Engineer: The target is a DUF4729 domain-containing protein from Cellia: MQRLKLIRKPTQQQQQQQQQQQKPAASKLTKSNTIAPAHCPQPDCDQILLASNFLQHYLRDHSHLNFIAIEDRETMLFQFEESAFPLNEPFCLGILAYGGREPCRPENRPAAVGYATENQFLPQQYKYLKDFLPVLVMGCRTTRFHEEVAVEVHQQGEERNVSLVFWLLTMSTSVPLLGYLSVSDVLLRHRRRSMVKLRELTNSSSEFPGIGCLSKEWNLLQLQRKEIDVLSHGGTSLIKLEVMIDGPC

The starting nanobody, numbered sequentially along its chain, is: QVQLQESGGGLVQAGGSLRLSCAASGNTSGIYFRGWYRQAPGKERELVASITRNGRSDYADSVKGRFTISRDNAKNTVYLQMNSLKPEDTAVYYCAASNSVIIFLRSSHTDGFDYWGQGTQVTVSS

The two are predicted to dock like this:
């Protein structure tokens, strides 16, 4: 049985071919296919993303990230330690290729039913994903996430101001999509859970100052230091994040 | 290129203890996660325990409090100390390793570990 595994980097020929095919129909605007260019949210990446090249870019240039094809309401669990990630820099836990409610039937896939854009320029072994919806699972350790307006406590250097936030990014869709994010301890008795609206990728999503804008919406899961300490047993256990996408129907 | 070698399996009476070892060789400097999986006859492979380069560990609910994962950096070896063994712990135990700072599991037990050992049999008699 073949396990999910890391995506290999595309060949030089595939990269050249993919670059030649990055002329999307930018002159055609529809509600479901409105494409605003955005910077890749990965650190030190300067790729301009469109719905058409988004998955190809990640398969080619971010092959170190986990890539998982999933169907509706399938739960994915990510395990990691908080200290593996830098403060105030967004990170990506992985890429989900969401296939819709019944992805074994190509006519039921997101792009085929019309709420997502086709992925172009895919390597041959991944062409079956042309009508799946790519979704990034994002997180950040931040001292800059403030829920209160005007009255902010600046406790620079103190760990109790560190929040851990998670959100889901995707390209424009014609319908709102929901996800569920949950962080739990080993016994699943202590849990912090949020239903989130999938956020659309914008230029602010790829820039560090954009972290502050995350607090303006209900589209994320936020954990304060005390909560993180409980769920990780004071840092001796891994953080366990569950992710599920709940599509239209 | 990483190679993993398990040892320490065998037959033990219920309530007894075993310690499994997993030695890593080759280009191991990039390994971040090490773990133990098990597969009982007729069942799917399941993650039993994992440990990061920094010593953070996690366990399946079925073994928490009885099993302990640990590492010896000088020997490039990861151990699974199994105490209070039960017949349902009978399985082939596999060690695994990954260069990723994130491991993932789907509800169907697919994982993100890149390197695997050959497995060692643990049999717990009643």
């Amino acid at each position: 049985m073949q396990r999910l595994k890391l995506i290999r980097k595309p060949t030089q020929q595939q990269q050249q071919q993919q670059q030649q095919q990055q002329k999307p129909a930018a002159s055609k605007l529809t509600k479901s296919n409105t494409i605003a260019p955005a910077h890749c949210p990965q650190p030190d990446c300067d790729q301009i993303l469109l719905a058409s090249n988004f998955l190809q870019h990640y398969l080619r240039d971010h092959s170190h990230l986990n890539f998982i094809a999933i169907e509706d309401r399938e739960t994915m669990l990510f395990q990691f330690e908080e200290s593996a990630f830098p403060l105030n820099e967004p990170f990506c836990l992985g890429i989900l290729a969401y296939g819709g409610r019944e992805p074994c039937r190509p006519e039921n896939r997101p792009a085929a039913v019309g709420y997502a854009t086709e992925n172009q320029f895919l390597p041959q072994q991944y062409k079956y994903l042309k009508d799946f919806l790519p979704v990034l699972v994002m997180g950040c350790r931040t001292t800059r996430f403030h829920e209160e307006v005007a009255v902010e406590v600046h406790q620079q250097g103190e760990e109790r101001n560190v929040s851990l936030v998670f959100w889901l990014l995707t390209m424009s869709t014609s319908v709102p999509l929901l996800g569920y994010l949950s962080v739990s301890d080993v016994l699943l008795r202590h849990r912090r859970r949020s239903m989130v609206k999938l956020r659309e990728l914008t230029n602010s999503s790829s820039e560090f100052p954009g972290i502050g804008c995350l607090s303006k919406e209900w589209n994320l899961l936020q954990l304060q230091r005390k909560e993180i300490d409980v769920l990780s047993h004071g840092g001796t256990s891994l953080i366990k994040l569950e992710v599920m996408i709940d599509g239209p129907c | 290129q990483v190679q993993l070698q398990e040892s320490g399996g065998g037959l033990v009476q219920a309530g007894g203890s075993l310690r499994l070892s997993c030695a890593a060789s080759g280009n191991t400097s990039g390994i971040y996660f090490r773990g133990w999986y098990r597969q009982a006859p007729g069942k799917e492979r399941e993650l039993v325990a994992s440990i990061t380069r920094n010593g953070r560990s996690d366990y399946a609910d079925s073994v928490k409090g009885r099993f302990t994962i640990s590492r010896d950096n000088a020997k490039n070896t990861v151990y699974l100390q199994m105490n209070s063994l039960k017949p349902e712990d009978t399985a082939v135990y596999y060690c695994a390793a990954s260069n990723s700072v994130i491991i993932f599991l789907r509800s169907s037990h697919t994982d993100g570990f890149d390197y695997w050992g050959q497995g060692t049999q643990v049999t717990v008699s009643s």

All structures and binding outcomes here are computed predictions, not measurements.

The first trial is S107Y in the binder's CDR3, where serine shares a backbone hydrogen bond with target T75. What happens?

Analyst: Predicted binding is reduced, so the starting design remains the running best. No reliable pose emerges, which leaves the cause uncertain, though tyrosine may be too bulky here.

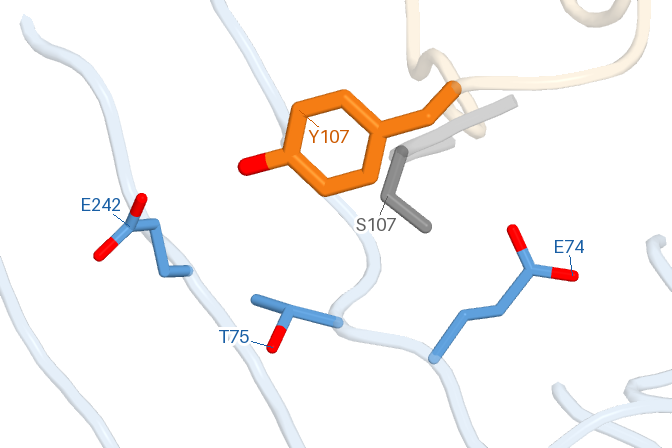
S107Y near target E74, T75 and E242, with the old side chain gray, the new one orange and target residues blue. Each close-up shows one of several predicted models, with close polar atoms joined by dashes; the text goes by what most predictions agree on, which may be fewer bonds.

Engineer: What about N54G in CDR2? The asparagine lies against target E81 and hydrogen-bonds to it.

Analyst: The predicted effect is strongly negative, and the binder cannot be placed with confidence. Glycine removes the hydrogen-bonding side chain and makes the loop more flexible, either of which could matter.

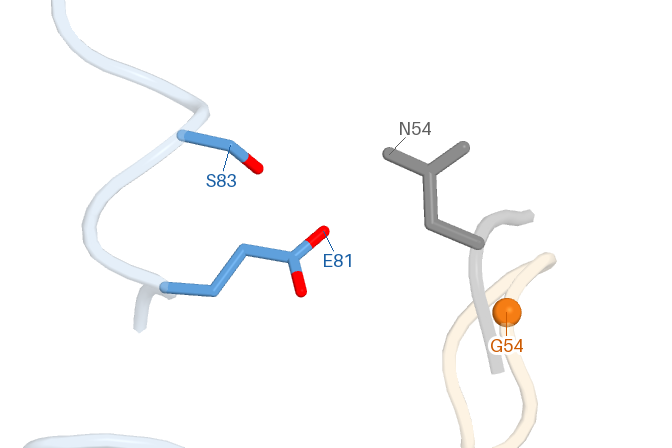
N54G with target E81 and S83.

Engineer: Also in CDR2, R56 forms a salt bridge with target E81, hydrogen-bonds to the G235 backbone and touches T236. How does R56L fare?

Analyst: Predicted binding is improved, and R56L is carried forward. The pose shifts, with leucine resting against target E81, T236, S237 and L238, while binder S107 loses its bond to T75. Nonpolar packing along this target loop seems to outweigh the lost polar interactions.

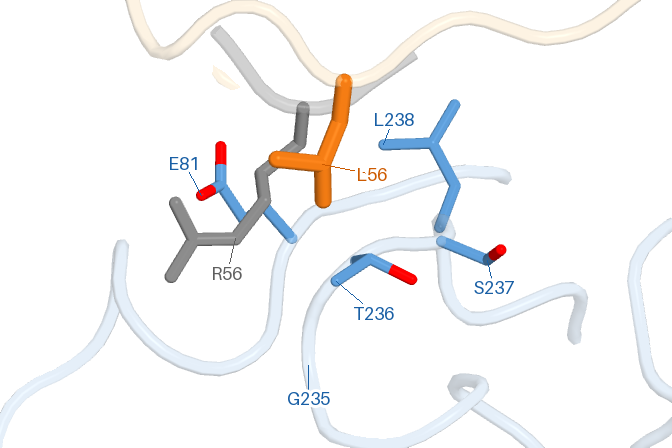
R56L with target E81, G235, T236, S237 and L238.

Engineer: S98E changes a CDR3 serine that has no lasting contact with the target. What is the result?

Analyst: It greatly reduces predicted binding and leaves no dependable pose. The contacts do not explain this, although a longer, charged side chain might disturb the shape of CDR3.

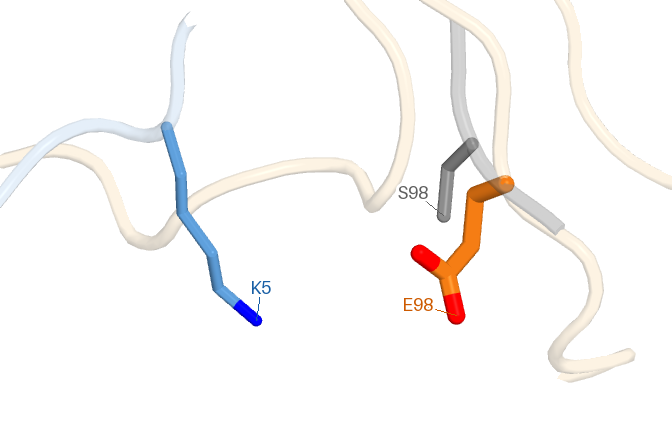
S98E with target K5.

Engineer: In CDR3, I103 touches target Q79, and their backbones share a hydrogen bond. What does I103L do?

Analyst: The predicted effect is positive, so I103L joins R56L in the running best. The backbone bond persists, with less packing against Q79. No new contact accounts for the gain; perhaps leucine, which branches farther from the backbone, suits the local conformation better.

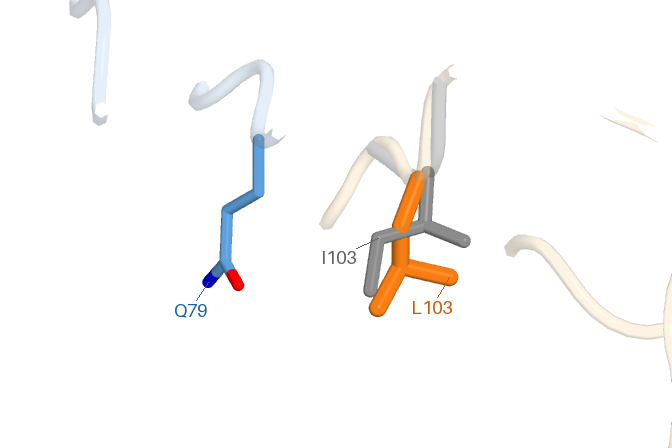
I103L with target Q79.

Engineer: How about N99W/F113L? Neither CDR3 residue touches the target consistently.

Analyst: Predicted binding is sharply reduced, and the placement of the binder becomes uncertain. These residues might support the loop internally, but the two mutations cannot be judged separately.

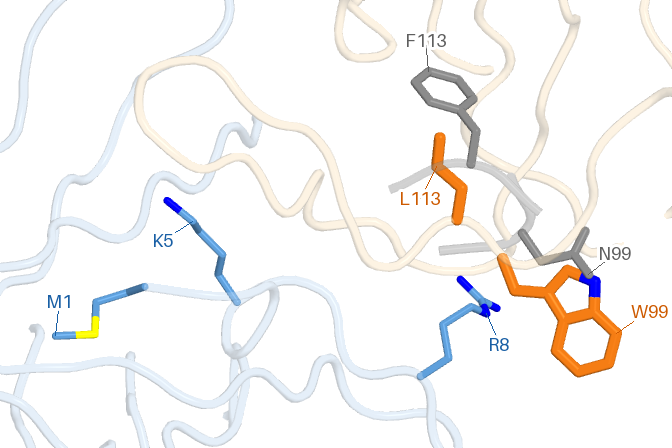
N99W/F113L with target M1, K5 and R8.

Engineer: N54I replaces the binder asparagine that hydrogen-bonds to target E81. What follows?

Analyst: A large reduction in predicted binding. Isoleucine only grazes E81. Binder T52 and I102 gain contacts with target L238 and F91, respectively, while binder V101 loses target F85. Since neither glycine nor isoleucine has a side-chain donor, the missing hydrogen bond is a likely common cause.

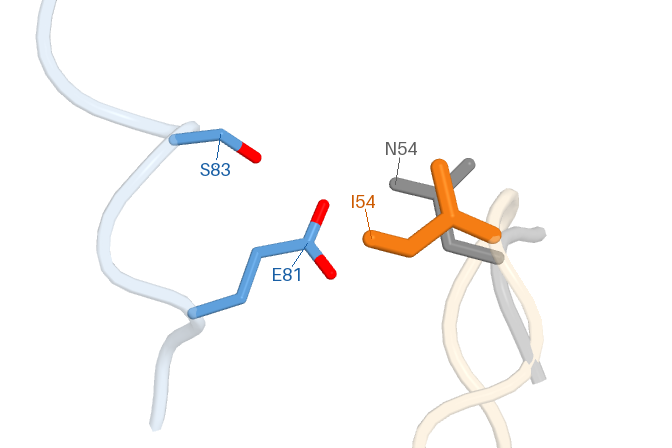
N54I with target E81 and S83.

Engineer: And L103T, where the binder's leucine pairs through its backbone with target Q79?

Analyst: The predicted effect is strongly negative, so leucine stays. Threonine keeps the backbone bond, though binder T52 no longer packs against target E81. The contacts explain little, but a small polar residue branched next to the backbone may fit this position poorly.

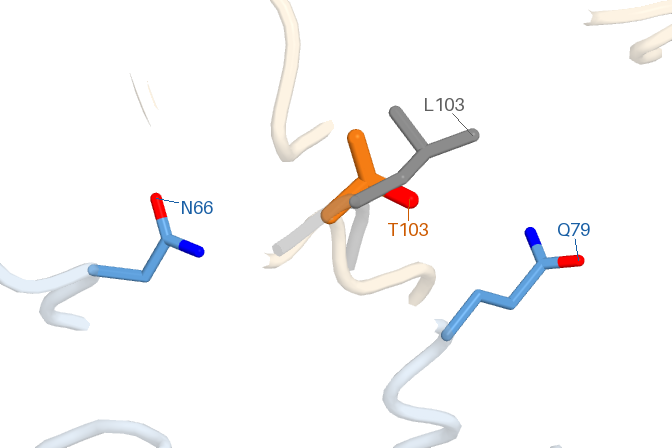
L103T with target N66 and Q79.

Engineer: Next is L56E/D114N. Binder L56 lies against target E81, T236, S237 and L238, while D114 in CDR3 has no regular target partner.

Analyst: Predicted binding is greatly reduced, with no trustworthy pose. A glutamate at position 56 could repel target E81 and give up leucine's packing, but D114N may also contribute.

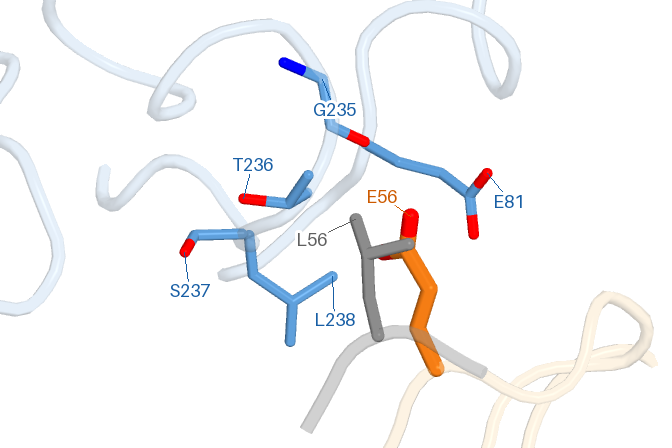
L56E with target E81, G235, T236, S237 and L238.

Engineer: What of I102V/L103F? Binder I102 sits against target F78, F85 and L93, and L103 has its backbone bond to Q79.

Analyst: Together they reduce predicted binding. Valine keeps those hydrophobic partners and adds a backbone hydrogen bond to target N66, while phenylalanine keeps the Q79 bond and leans on that residue. Elsewhere, binder F33 loses target L238, and binder D58 loses its salt bridge to target K240. Those losses may outweigh the gains, though neither mutation can be singled out.

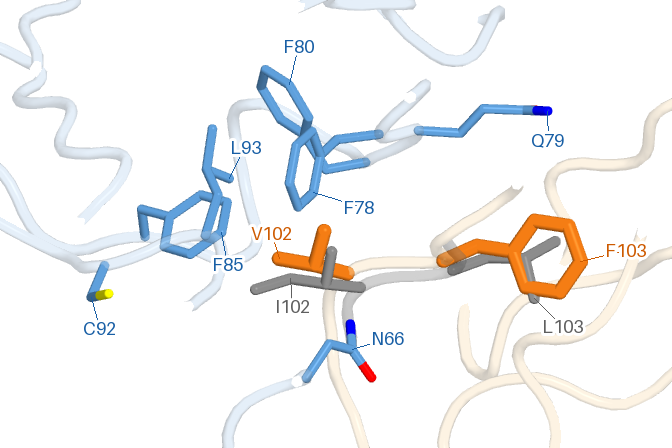
I102V/L103F with target N66, F78, Q79, F80, F85, C92 and L93.

Engineer: F113Y adds a hydroxyl to a binder ring with no stable target contact. How does that turn out?

Analyst: The predicted effect is negative. Tyrosine finds no consistent partner either, so the interface contacts offer no explanation.

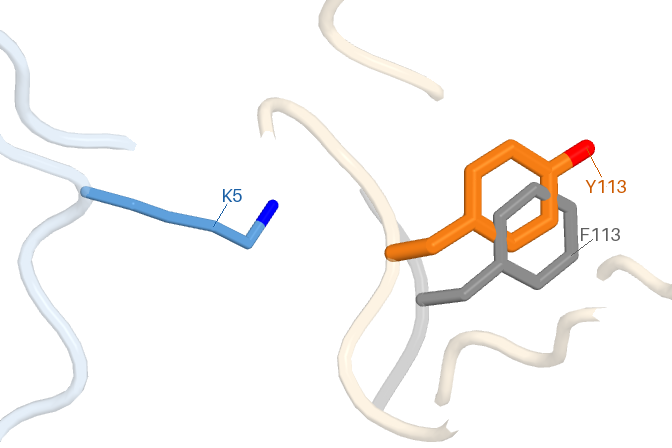
F113Y with target K5.

Engineer: Consider F104M/R106K in CDR3. F104 touches target N66, I68, M76 and F78. R106 touches target I68 and M76, hydrogen-bonds to the A69 backbone and forms a salt bridge with E74.

Analyst: Predicted binding is improved, and both mutations enter the running best. Methionine retains the ring's partners and adds target F67. Lysine keeps the salt bridge and lies along I68, E74 and M76, without the A69 bond in this model. Binder I102 also reaches target F80. Flexible methionine may follow this largely hydrophobic surface more closely, but the gain belongs to the pair.

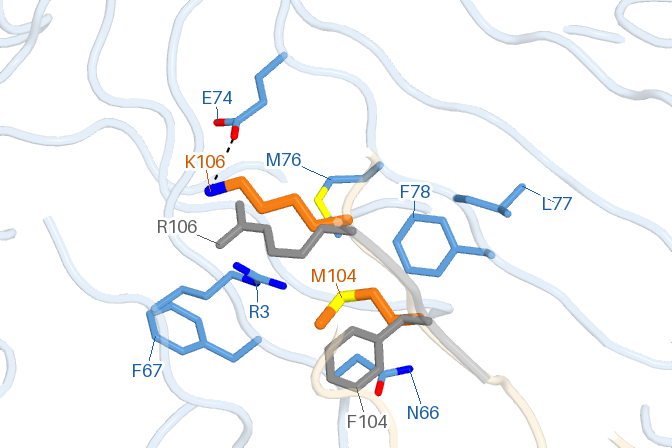
F104M/R106K with target R3, N66, F67, E74, M76, L77 and F78.

Engineer: What happens with N54A/F113K? Binder N54 hydrogen-bonds to target E81, and F113 now just brushes target K5.

Analyst: There is a large negative effect on predicted binding. In a shifted pose, alanine scarcely reaches E81, while lysine meets target H64, L65 and N66 and bonds to the L65 backbone. Other contacts form with target Q79 and V186, but binder F33, T52 and K106 lose packing against L238, E81 and E74, respectively. Losing the N54 bond is a plausible cause given the earlier trials, although F113K is not tested alone.

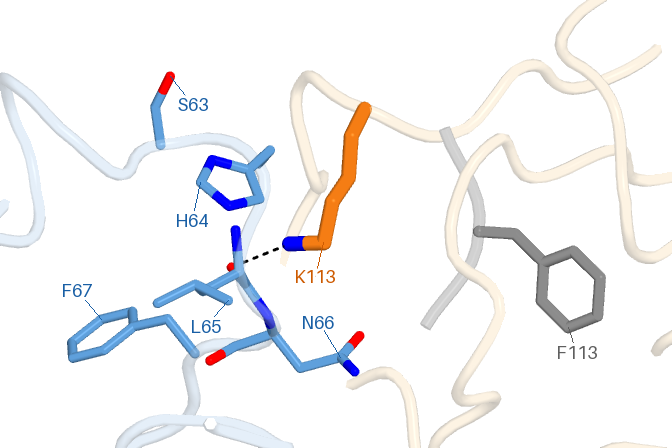
F113K with target S63, H64, L65, N66 and F67, the old binder laid onto the new pose.

Engineer: In CDR1, N27 makes no persistent target contact. What does N27D do?

Analyst: Predicted binding is essentially unchanged, and the running best keeps asparagine. Aspartate does not engage the target either, which may be why its charge matters little.

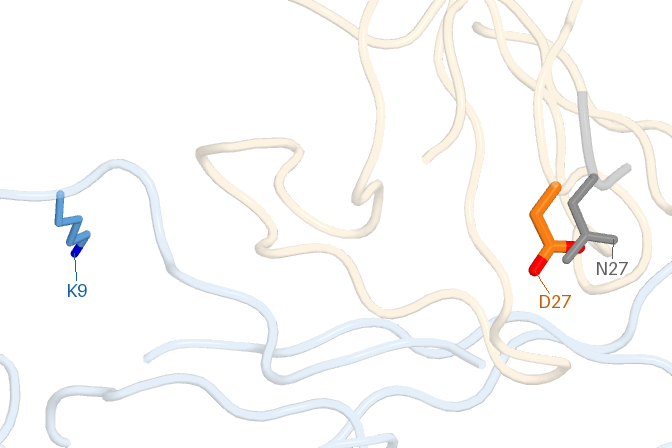
N27D with target K9.

Engineer: How about T52S in CDR2? The threonine hydrogen-bonds to target E81 and rests against both E81 and L238.

Analyst: It improves predicted binding and is kept. Serine holds the E81 bond but gives up the packing. Nearby, binder S50 gains a hydrogen bond to target Q79, L56 reaches target G235, and S57 pairs its backbone with that of target T236. Removing a methyl group may let CDR2 settle closer while preserving the useful hydroxyl.

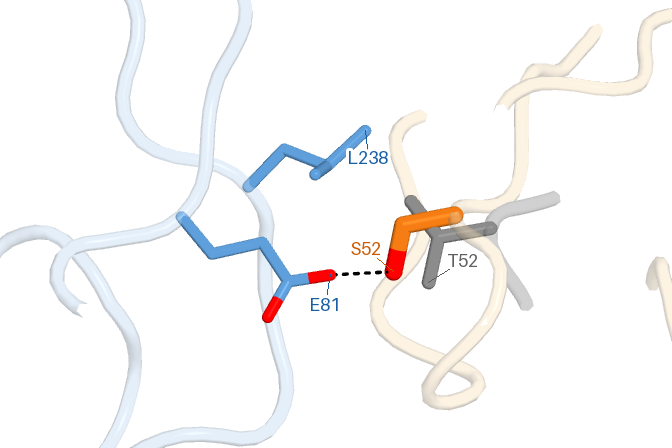
T52S with target E81 and L238.

Engineer: And L56D/S100K? Binder L56 now contacts target E81 and the loop from G235 to L238, while S100 in CDR3 only skims target N66.

Analyst: Predicted binding is greatly reduced. The pose moves, with aspartate touching target S237 and L238 and bonding to the L238 backbone, and lysine lying against N66. Binder S52 and H109 gain contacts with target L238 and I68, respectively. However, binder Y32 and S52 lose their hydrogen bonds to E81, and S50 loses its bond to Q79. Repulsion from E81 would fit both acidic replacements at position 56, but each comes with a second mutation.

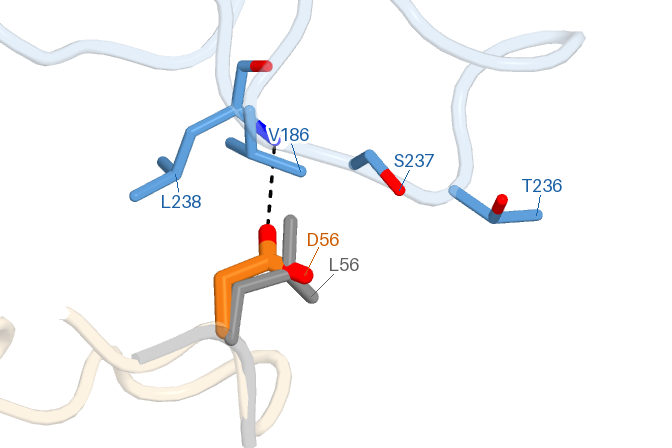
L56D with target V186, T236, S237 and L238, the old binder laid onto the new pose.

Engineer: Which design is best overall?

Analyst: The one carrying T52S/R56L/I103L/F104M/R106K. Its predicted binding is greatly improved over the start, and its interface is modelled with confidence. Its sequence is: QVQLQESGGGLVQAGGSLRLSCAASGNTSGIYFRGWYRQAPGKERELVASISRNGLSDYADSVKGRFTISRDNAKNTVYLQMNSLKPEDTAVYYCAASNSVILMLKSSHTDGFDYWGQGTQVTVSS

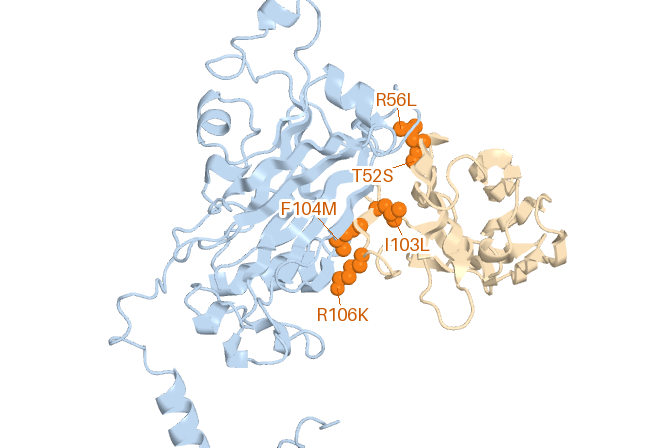
The whole final complex, with the target pale blue, the binder pale orange and side chains that differ from the start as orange spheres.

Engineer: What does this target want from a binder?

Analyst: The predictions favor a CDR3 that pairs with a target strand, through backbone bonds from binder L103 and L105 to Q79 and L77. Leucine fares best among the residues tried at 103. Hydrophobic side chains cover the adjoining surface, with binder I102 against target F78, F80, F85, F91 and L93, and M104 against F67, I68, M76 and F78. A positive charge at binder 106 meets target E74, though methionine and lysine are supported only as a pair.

They also favor hydrogen-bond donors around target E81, supplied by binder Y32, a small serine at 52 and asparagine at 54. Beside these, the preferred design puts leucine at 56 against the target's G235 to L238 loop, and binder D58 pairs with target K240.

The predictions argue against removing the N54 donor, or placing threonine at 103 or tyrosine at 107, and less conclusively against acids at 56. CDR3 positions with little target contact also call for care, since S98E and F113Y each reduce predicted binding on their own.